# Maturing an Antibody Fv Against a DUF4183 Domain-Containing Protein

The target is a DUF4183 domain-containing protein from Bacillales.

Target sequence: MPIIHRYFYIVTADLDLTNGVTLPATLFWNDNADNITEFTLFSPNGYVNLYINAVMQEGGIYTITPAALTIVPYNATLYRGTPIIIESLGFMTN

Starting binder, an antibody Fv (VH and VL): VH: EVQLVESGGGLVQPGGSLRLSCAASGFTVRNLYVHWVRQAPGKGLEWVASIIPLADDTSYADSVKGRFTISADTSKNTAYLQMNSLRAEDTAVYYCARNFGDYFDYWGQGTLVTVSS VL: DIQMTQSPSSLSASVGDRVTITCRASQSIGNYVAWYQQKPGKAPKLLIYSSSNLQSGVPSRFSGSRSGTDFTLTISSLQPEDFATYYCQQLRSGISTFGQGTKVEIK

Every structure and binding effect described here was computed; none was measured. Residues are numbered sequentially along each chain.

## Trial 1: VH L32I with VL Y32R

The first mutant carries two replacements. VH L32, in CDR-H1, packs on the target's V21 and T22, along a strand. VL Y32, in CDR-L1, lays its ring against the target's T65 and P66.

Against the running best, L32I with Y32R likely loses on binding, and by a wide margin, so the starting design remains the incumbent. The modelled complex no longer settles into a trustworthy arrangement, so no new contacts can be read. One plausible cost is swapping a neutral aromatic ring for a charged, flexible chain beside T65 and P66.

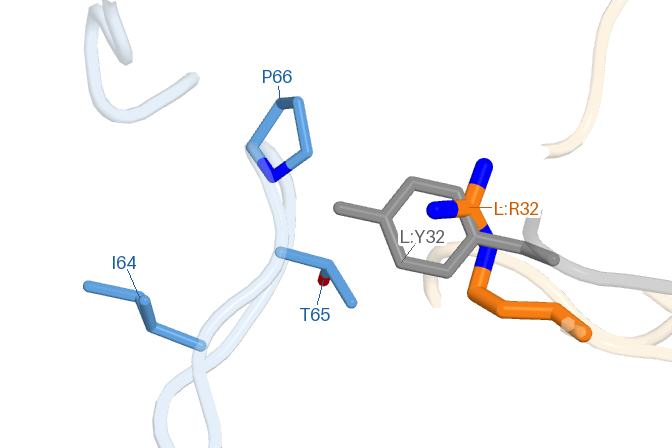
VL Y32R near the target's I64, T65 and P66, with the old side chain in gray, the new one in orange and the target in blue. Here and below, any dashes link polar atoms that lie close in one sampled model; the text counts only contacts that most of the models share.

## Trial 2: VH G26N with VH F27M

Both replacements fall at the start of CDR-H1, facing the target's loop residue N19. G26 reaches N19 with a hydrogen bond from its own backbone, and F27 packs on the same residue.

Re: G26N and F27M on this binder, the mutant is predicted to bind the target much more loosely. The incumbent stays. Again the model gives no reliable placement, so the fate of the N19 contacts is unknown. Methionine is greasy but not aromatic, and losing the ring may matter here.

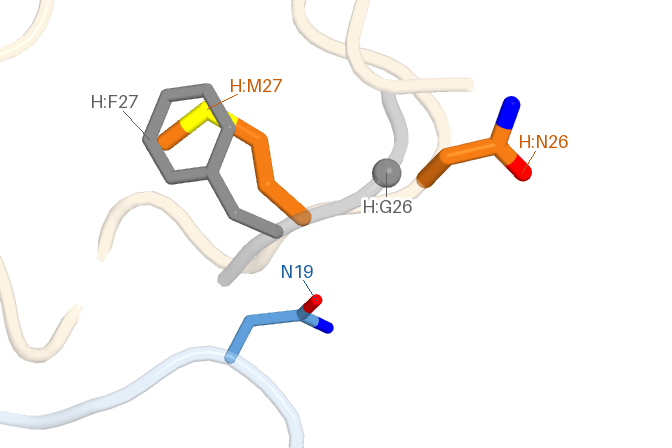
VH G26N and F27M beside the target's N19, with the mutant laid onto the earlier design's pose.

## Trial 3: VH Y33W with VH F100I and VH G101Y

Y33, in CDR-H1, packs on the target's T22 and P24. F100, in CDR-H3, covers T70, V72 and P73. Its neighbor G101 only grazes T63 and T70.

Consider Y33W, F100I and G101Y together, which are predicted to worsen binding severely. The incumbent is unchanged, and the mutant's pose is too uncertain to supply contacts. Tryptophan is larger than tyrosine, and tyrosine is far larger than glycine, so the added bulk may not fit. The trial cannot say which replacement does the damage.

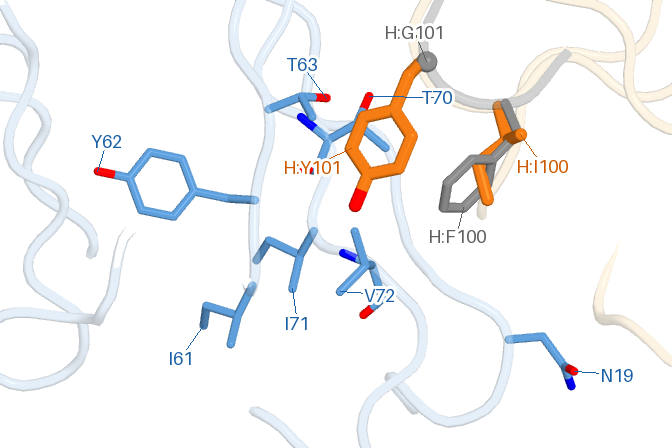
VH F100I and G101Y near the target's N19, I61, Y62, T63, T70, I71 and V72, with the mutant laid onto the earlier design's pose.

## Trial 4: VH R30K with VL Y32F

VH R30, in CDR-H1, lightly touches the target's A13 and L15. The other replacement returns to VL Y32, which packs on T65 and P66. Both swaps are conservative: one positive charge for another, and a tyrosine for the same ring without its hydroxyl.

Owing to R30K and Y32F, the complex is expected to weaken greatly, and the incumbent holds. Yet F32 still packs on T65 and P66, while K30 merely loses a faint touch. These contacts don't explain so large a drop.

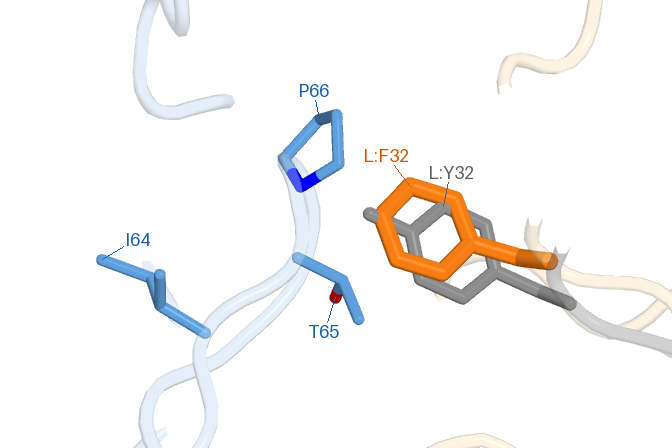
VL Y32F against the target's I64, T65 and P66.

## Trial 5: VL R92Y with VL I95E

Both replacements sit in CDR-L3. R92 forms a salt bridge with the target's E38, and I95 has no lasting contact with the target.

In comparison to the running best, the binder carrying R92Y and I95E shows a predicted gain in affinity for the target. This mutant becomes the incumbent. Y92 gives up the salt bridge and packs on P66 instead, while E95 still makes no steady contact. Nearby, VL Y32 now also hydrogen-bonds to the backbone of I64. The new aromatic packing on proline may help, though the pair was tested only together.

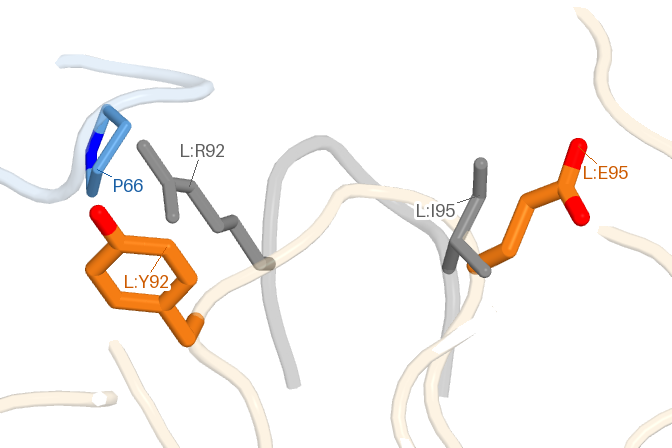
VL R92Y and I95E near the target's P66, with the old binder laid onto the new pose.

## Trial 6: VL Y32K with VL L91F and VL G94N

VL Y32 now hydrogen-bonds to the backbone of the target's I64 and packs on T65. In CDR-L3, L91 and G94 lightly touch T65 and A67 respectively.

Within the binder, the Y32K, L91F and G94N changes are predicted to decrease its affinity for the target. The incumbent stays. K32 keeps T65 but loses the bond to I64, while F91 and N94 touch no more firmly than before. On the heavy chain, D102 gains packing on T63 as F100 loses T70. Losing tyrosine's ring and hydroxyl is a likely part of the cost.

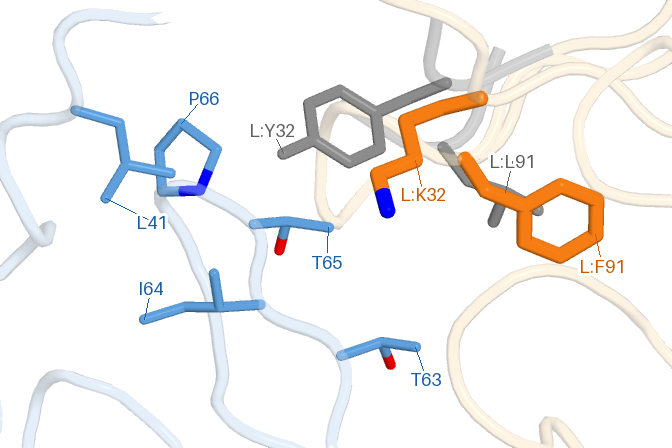
VL Y32K and L91F near the target's L41, T63, I64, T65 and P66.

## Trial 7: VH T28S with VH D57E

T28, in CDR-H1, grazes the target's N19. D57, in CDR-H2, grazes P24 and T26, where a strand gives way to a helix.

Against the running best, T28S with D57E likely wins on binding, and the mutant becomes the incumbent. S28 loses its light touch on N19, but E57 packs on P24 and hydrogen-bonds to T26. Glutamate carries the same charge as aspartate on a longer side chain, so extra reach is a reasonable explanation. The serine's share remains untested.

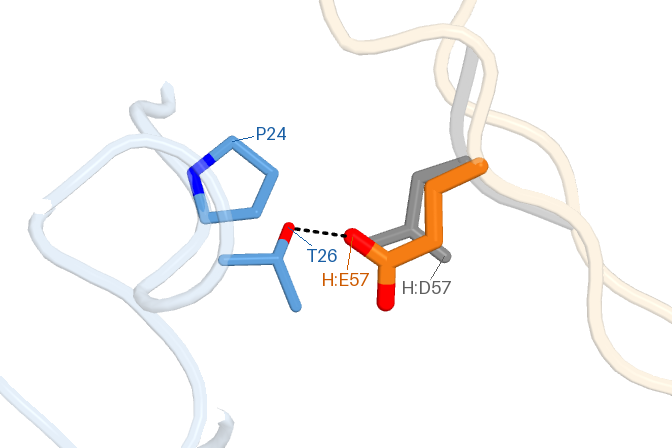
VH D57E near the target's P24 and T26.

## Trial 8: VH F27L with VH I52V

F27 packs on the target's N19. I52, in CDR-H2, packs on T22 and P24. Both replacements keep a greasy side chain but make it smaller.

Re: F27L and I52V on this binder, the mutant is predicted to bind the target far more loosely, leaving the incumbent in place. L27 still reaches N19, but V52 keeps only P24. The losses spread: L32 leaves V21, Y33 leaves P24 and L54 leaves L23. Elsewhere, E57 packs on T26, R98 hydrogen-bonds to the backbone of N19, and F100 packs on G20. Valine's smaller size may leave the T22 side poorly filled.

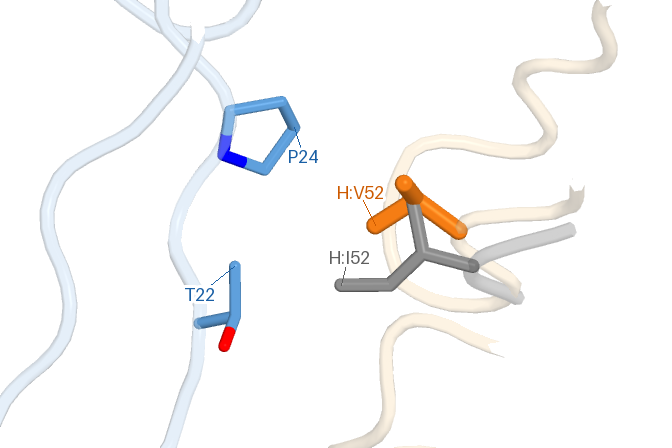
VH I52V against the target's T22 and P24.

## Trial 9: VH L32P with VH D102E

L32 packs on the target's V21 from CDR-H1. D102, in CDR-H3, lightly touches T65.

Consider L32P and D102E, which are predicted to worsen binding sharply. The incumbent survives, and the model offers no dependable view of either new residue. Proline restricts the backbone, so it may disturb the loop that presents this part of the binder. D102E, tested alongside it, cannot be cleared or blamed.

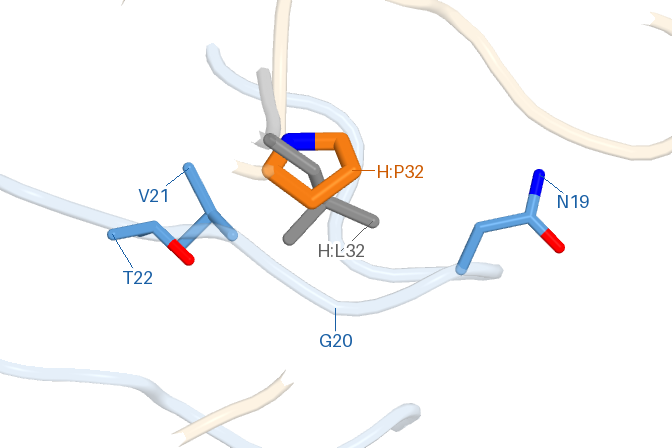
VH L32P near the target's N19, G20, V21 and T22.

## Trial 10: VH N99L with VH Y103R and VL G94L

N99 and Y103 belong to CDR-H3, G94 to CDR-L3. In the incumbent, none of them holds a steady contact with the target.

Owing to N99L, Y103R and G94L, the complex is expected to strengthen, and this mutant becomes the incumbent. Direct contact changes little: L94 grazes A67, while L99 and R103 still hold nothing on the target. Elsewhere, D102 gains packing on T63 and F27 loses its packing on N19. The contacts leave the gain largely unexplained, and no single replacement can claim it.

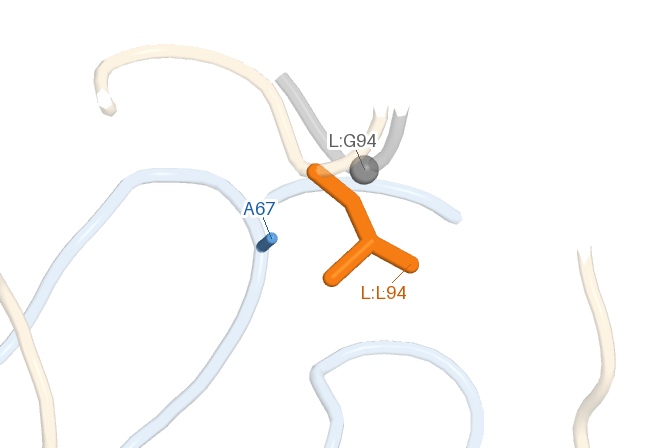
VL G94L near the target's A67.

## Trial 11: VH F27N with VH A55V

F27 now only brushes the target's N19. A55, in CDR-H2, packs on P24 and L27.

In comparison to the running best, the binder carrying F27N and A55V shows a large predicted loss of affinity for the target. The incumbent remains, and the mutant's pose is too unsettled to read. Valine is bulkier than alanine, so crowding against P24 and L27 is possible, but the asparagine may be equally to blame.

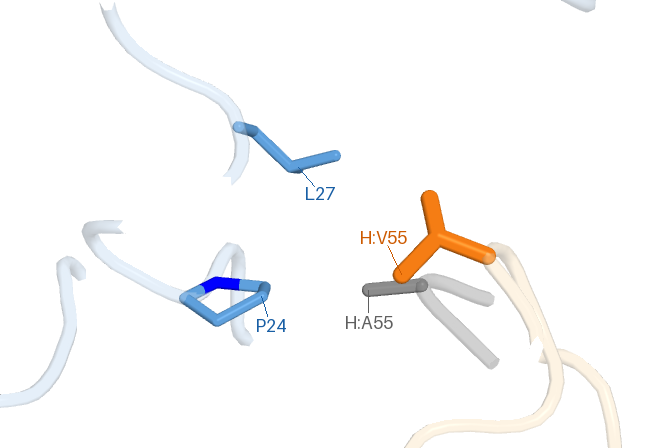
VH A55V near the target's P24 and L27.

## Trial 12: VH N31R with VL Y32L

VH N31 packs on the target's V21 and pairs backbone to backbone with T22. VL Y32 packs on T65 and P66 and hydrogen-bonds to the backbone of I64.

Within the binder, the N31R and Y32L changes are predicted to decrease its affinity for the target, so the incumbent stands. R31 preserves both the packing and the backbone pairing. L32 in VL keeps only T65, and VH L54 loses L23. Leucine has no polar group to replace the tyrosine's hydrogen bond, which may account for part of the loss.

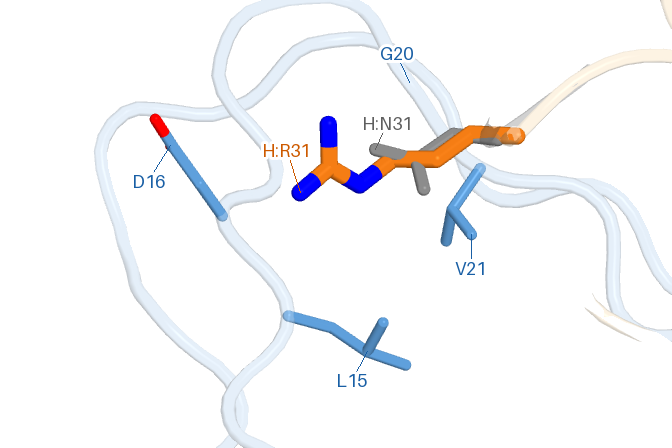
VH N31R near the target's L15, D16, G20 and V21.

## Trial 13: VL V33L with VL Y92R

V33, in CDR-L1, has no steady contact with the target. Y92 packs on P66, and its replacement restores the starting design's arginine.

Against the running best, V33L with Y92R likely ties on binding, and the incumbent is kept. R92 regains the salt bridge with E38 and also packs on P66, while VL Y32 loses its hydrogen bond to I64. L33 still touches nothing steadily. The regained charge pairing may offset the lost hydrogen bond.

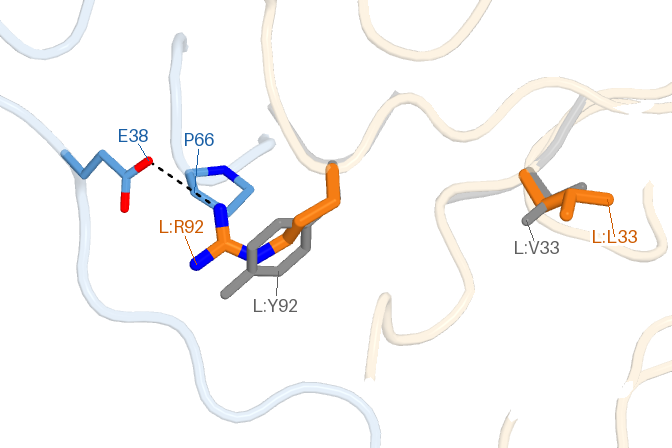
VL V33L and Y92R near the target's E38 and P66.

## Trial 14: VH L32F with VH I52L

L32 packs on the target's V21, and I52 packs on T22 and P24. Both replacements remain hydrophobic but change shape.

Re: L32F and I52L on this binder, the mutant is predicted to bind the target more loosely. The incumbent holds. F32 shifts to N19 and G20, and L52 keeps only P24. N31 gains a hydrogen bond to the backbone of G20 and another from its own backbone to T22. Against that, Y33 loses P24, L54 loses L23 and A55 loses L27. Phenylalanine's greater size may help displace the neighboring contacts.

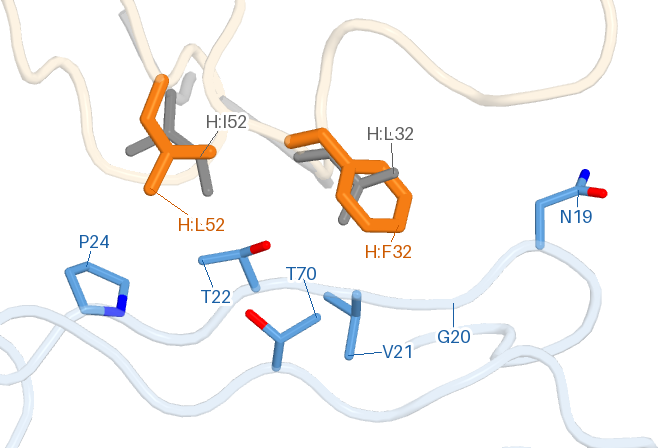
VH L32F and I52L near the target's N19, G20, V21, T22, P24 and T70.

## Trial 15: VH I52S with VH D102H

I52 again packs on the target's T22 and P24. D102, in CDR-H3, packs on T63.

Consider I52S and D102H, which are predicted to worsen binding by a large margin, leaving the incumbent unchanged. H102 adds packing on T65 and a hydrogen bond to the backbone of I64, while keeping T63. But S52 only grazes P24, and A55 loses both P24 and L27. P53 picks up T22 and P24, and L54 picks up L27. Small, polar serine probably cannot replace isoleucine's greasy surface.

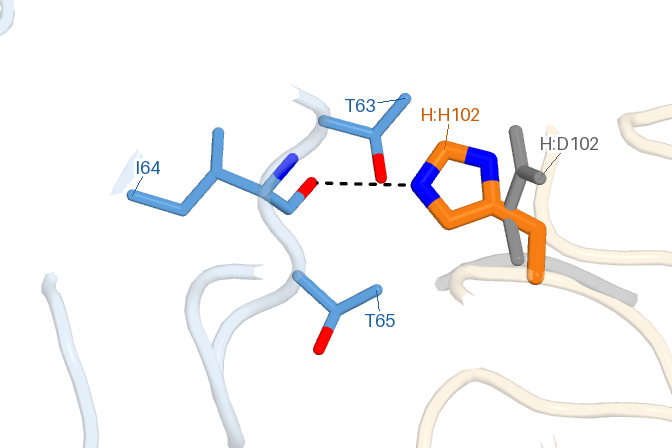
VH D102H near the target's T63, I64 and T65.

## Trial 16: VL S51A with VL S96T

S51 is in CDR-L2 and S96 in CDR-L3. Neither steadily touches the target.

Owing to S51A and S96T, the complex is expected to stay about as strong as before, and the incumbent is kept. Both new residues also lack steady contacts, which fits the absence of a clear effect.

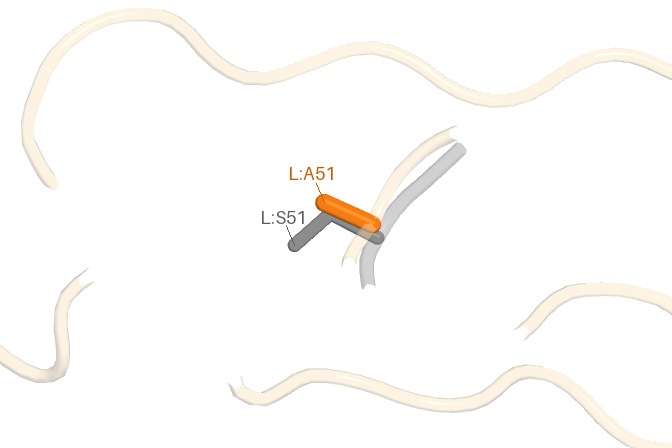
VL S51A, with no target residue close enough to be drawn.

## Trial 17: VH N31S with VH L54N

N31 packs on the target's V21 and pairs with T22 through the backbone. L54, in CDR-H2, packs on L15 and L23.

In comparison to the running best, the binder carrying N31S and L54N shows a predicted loss of affinity for the target. The incumbent stays. S31 retains its predecessor's contacts, but N54 only grazes L15, V21 and T22. Polar asparagine is a likely poor match for the leucines that L54 covered.

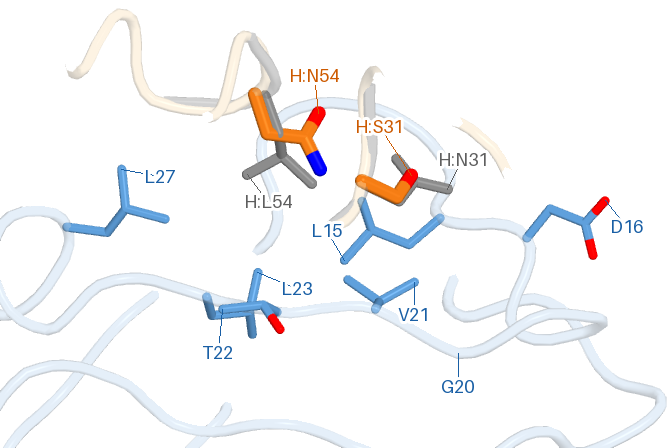
VH N31S and L54N near the target's L15, D16, G20, V21, T22, L23 and L27.

## The Final Design

The overall best is the mutant from Trial 10, predicted to bind far better than the start. It combines VH T28S, D57E, N99L and Y103R with VL R92Y, G94L and I95E.

Final binder: VH: EVQLVESGGGLVQPGGSLRLSCAASGFSVRNLYVHWVRQAPGKGLEWVASIIPLADETSYADSVKGRFTISADTSKNTAYLQMNSLRAEDTAVYYCARLFGDRFDYWGQGTLVTVSS VL: DIQMTQSPSSLSASVGDRVTITCRASQSIGNYVAWYQQKPGKAPKLLIYSSSNLQSGVPSRFSGSRSGTDFTLTISSLQPEDFATYYCQQLYSLESTFGQGTKVEIK

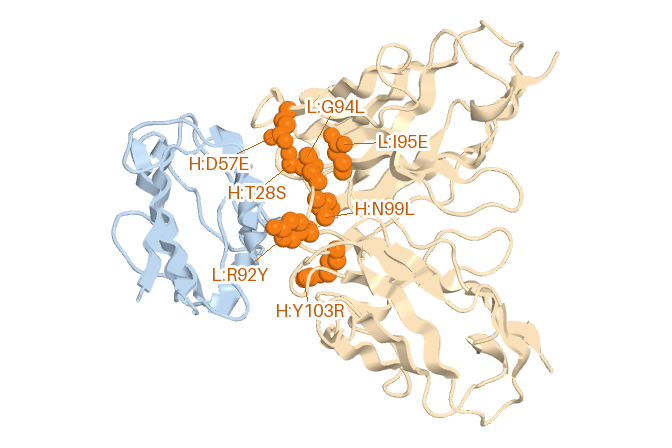
The whole final complex, with the target in pale blue, the binder in pale orange and the side chains that differ from the start as orange spheres.

## What This Target Wants From a Binder

The predictions favor a mostly hydrophobic VH surface against the target's V21 to P24 strand and nearby L27. Leucine at VH 32, isoleucine at 52, leucine at 54 and alanine at 55 fill it in the best design. Every replacement tried at these positions came in a losing mutant, even similar greasy ones, so shape seems to matter as well as polarity. Y33 and F100 add aromatic packing, on T22 and P24 and on T70, V72 and P73. Each was changed only once, in the same mutant.

At the edge of that surface, the predictions favor glutamate at VH 57, where it reaches T26. N31 pairs with T22 through its backbone, and both side chains tried there preserve that pairing, so its own side chain's value is unclear.

On the light chain, tyrosine at VL 32 suits T65, P66 and the backbone of I64. Arginine, lysine, leucine and phenylalanine there all appeared in losing mutants. VL 92 is more forgiving: tyrosine packs on P66, while arginine can also pair with E38.

The patterns to avoid are charge or lost aromaticity at VL 32, proline at VH 32, and polar side chains at VH 52 and 54. These remain cautions, not proofs, because every trial changed more than one residue.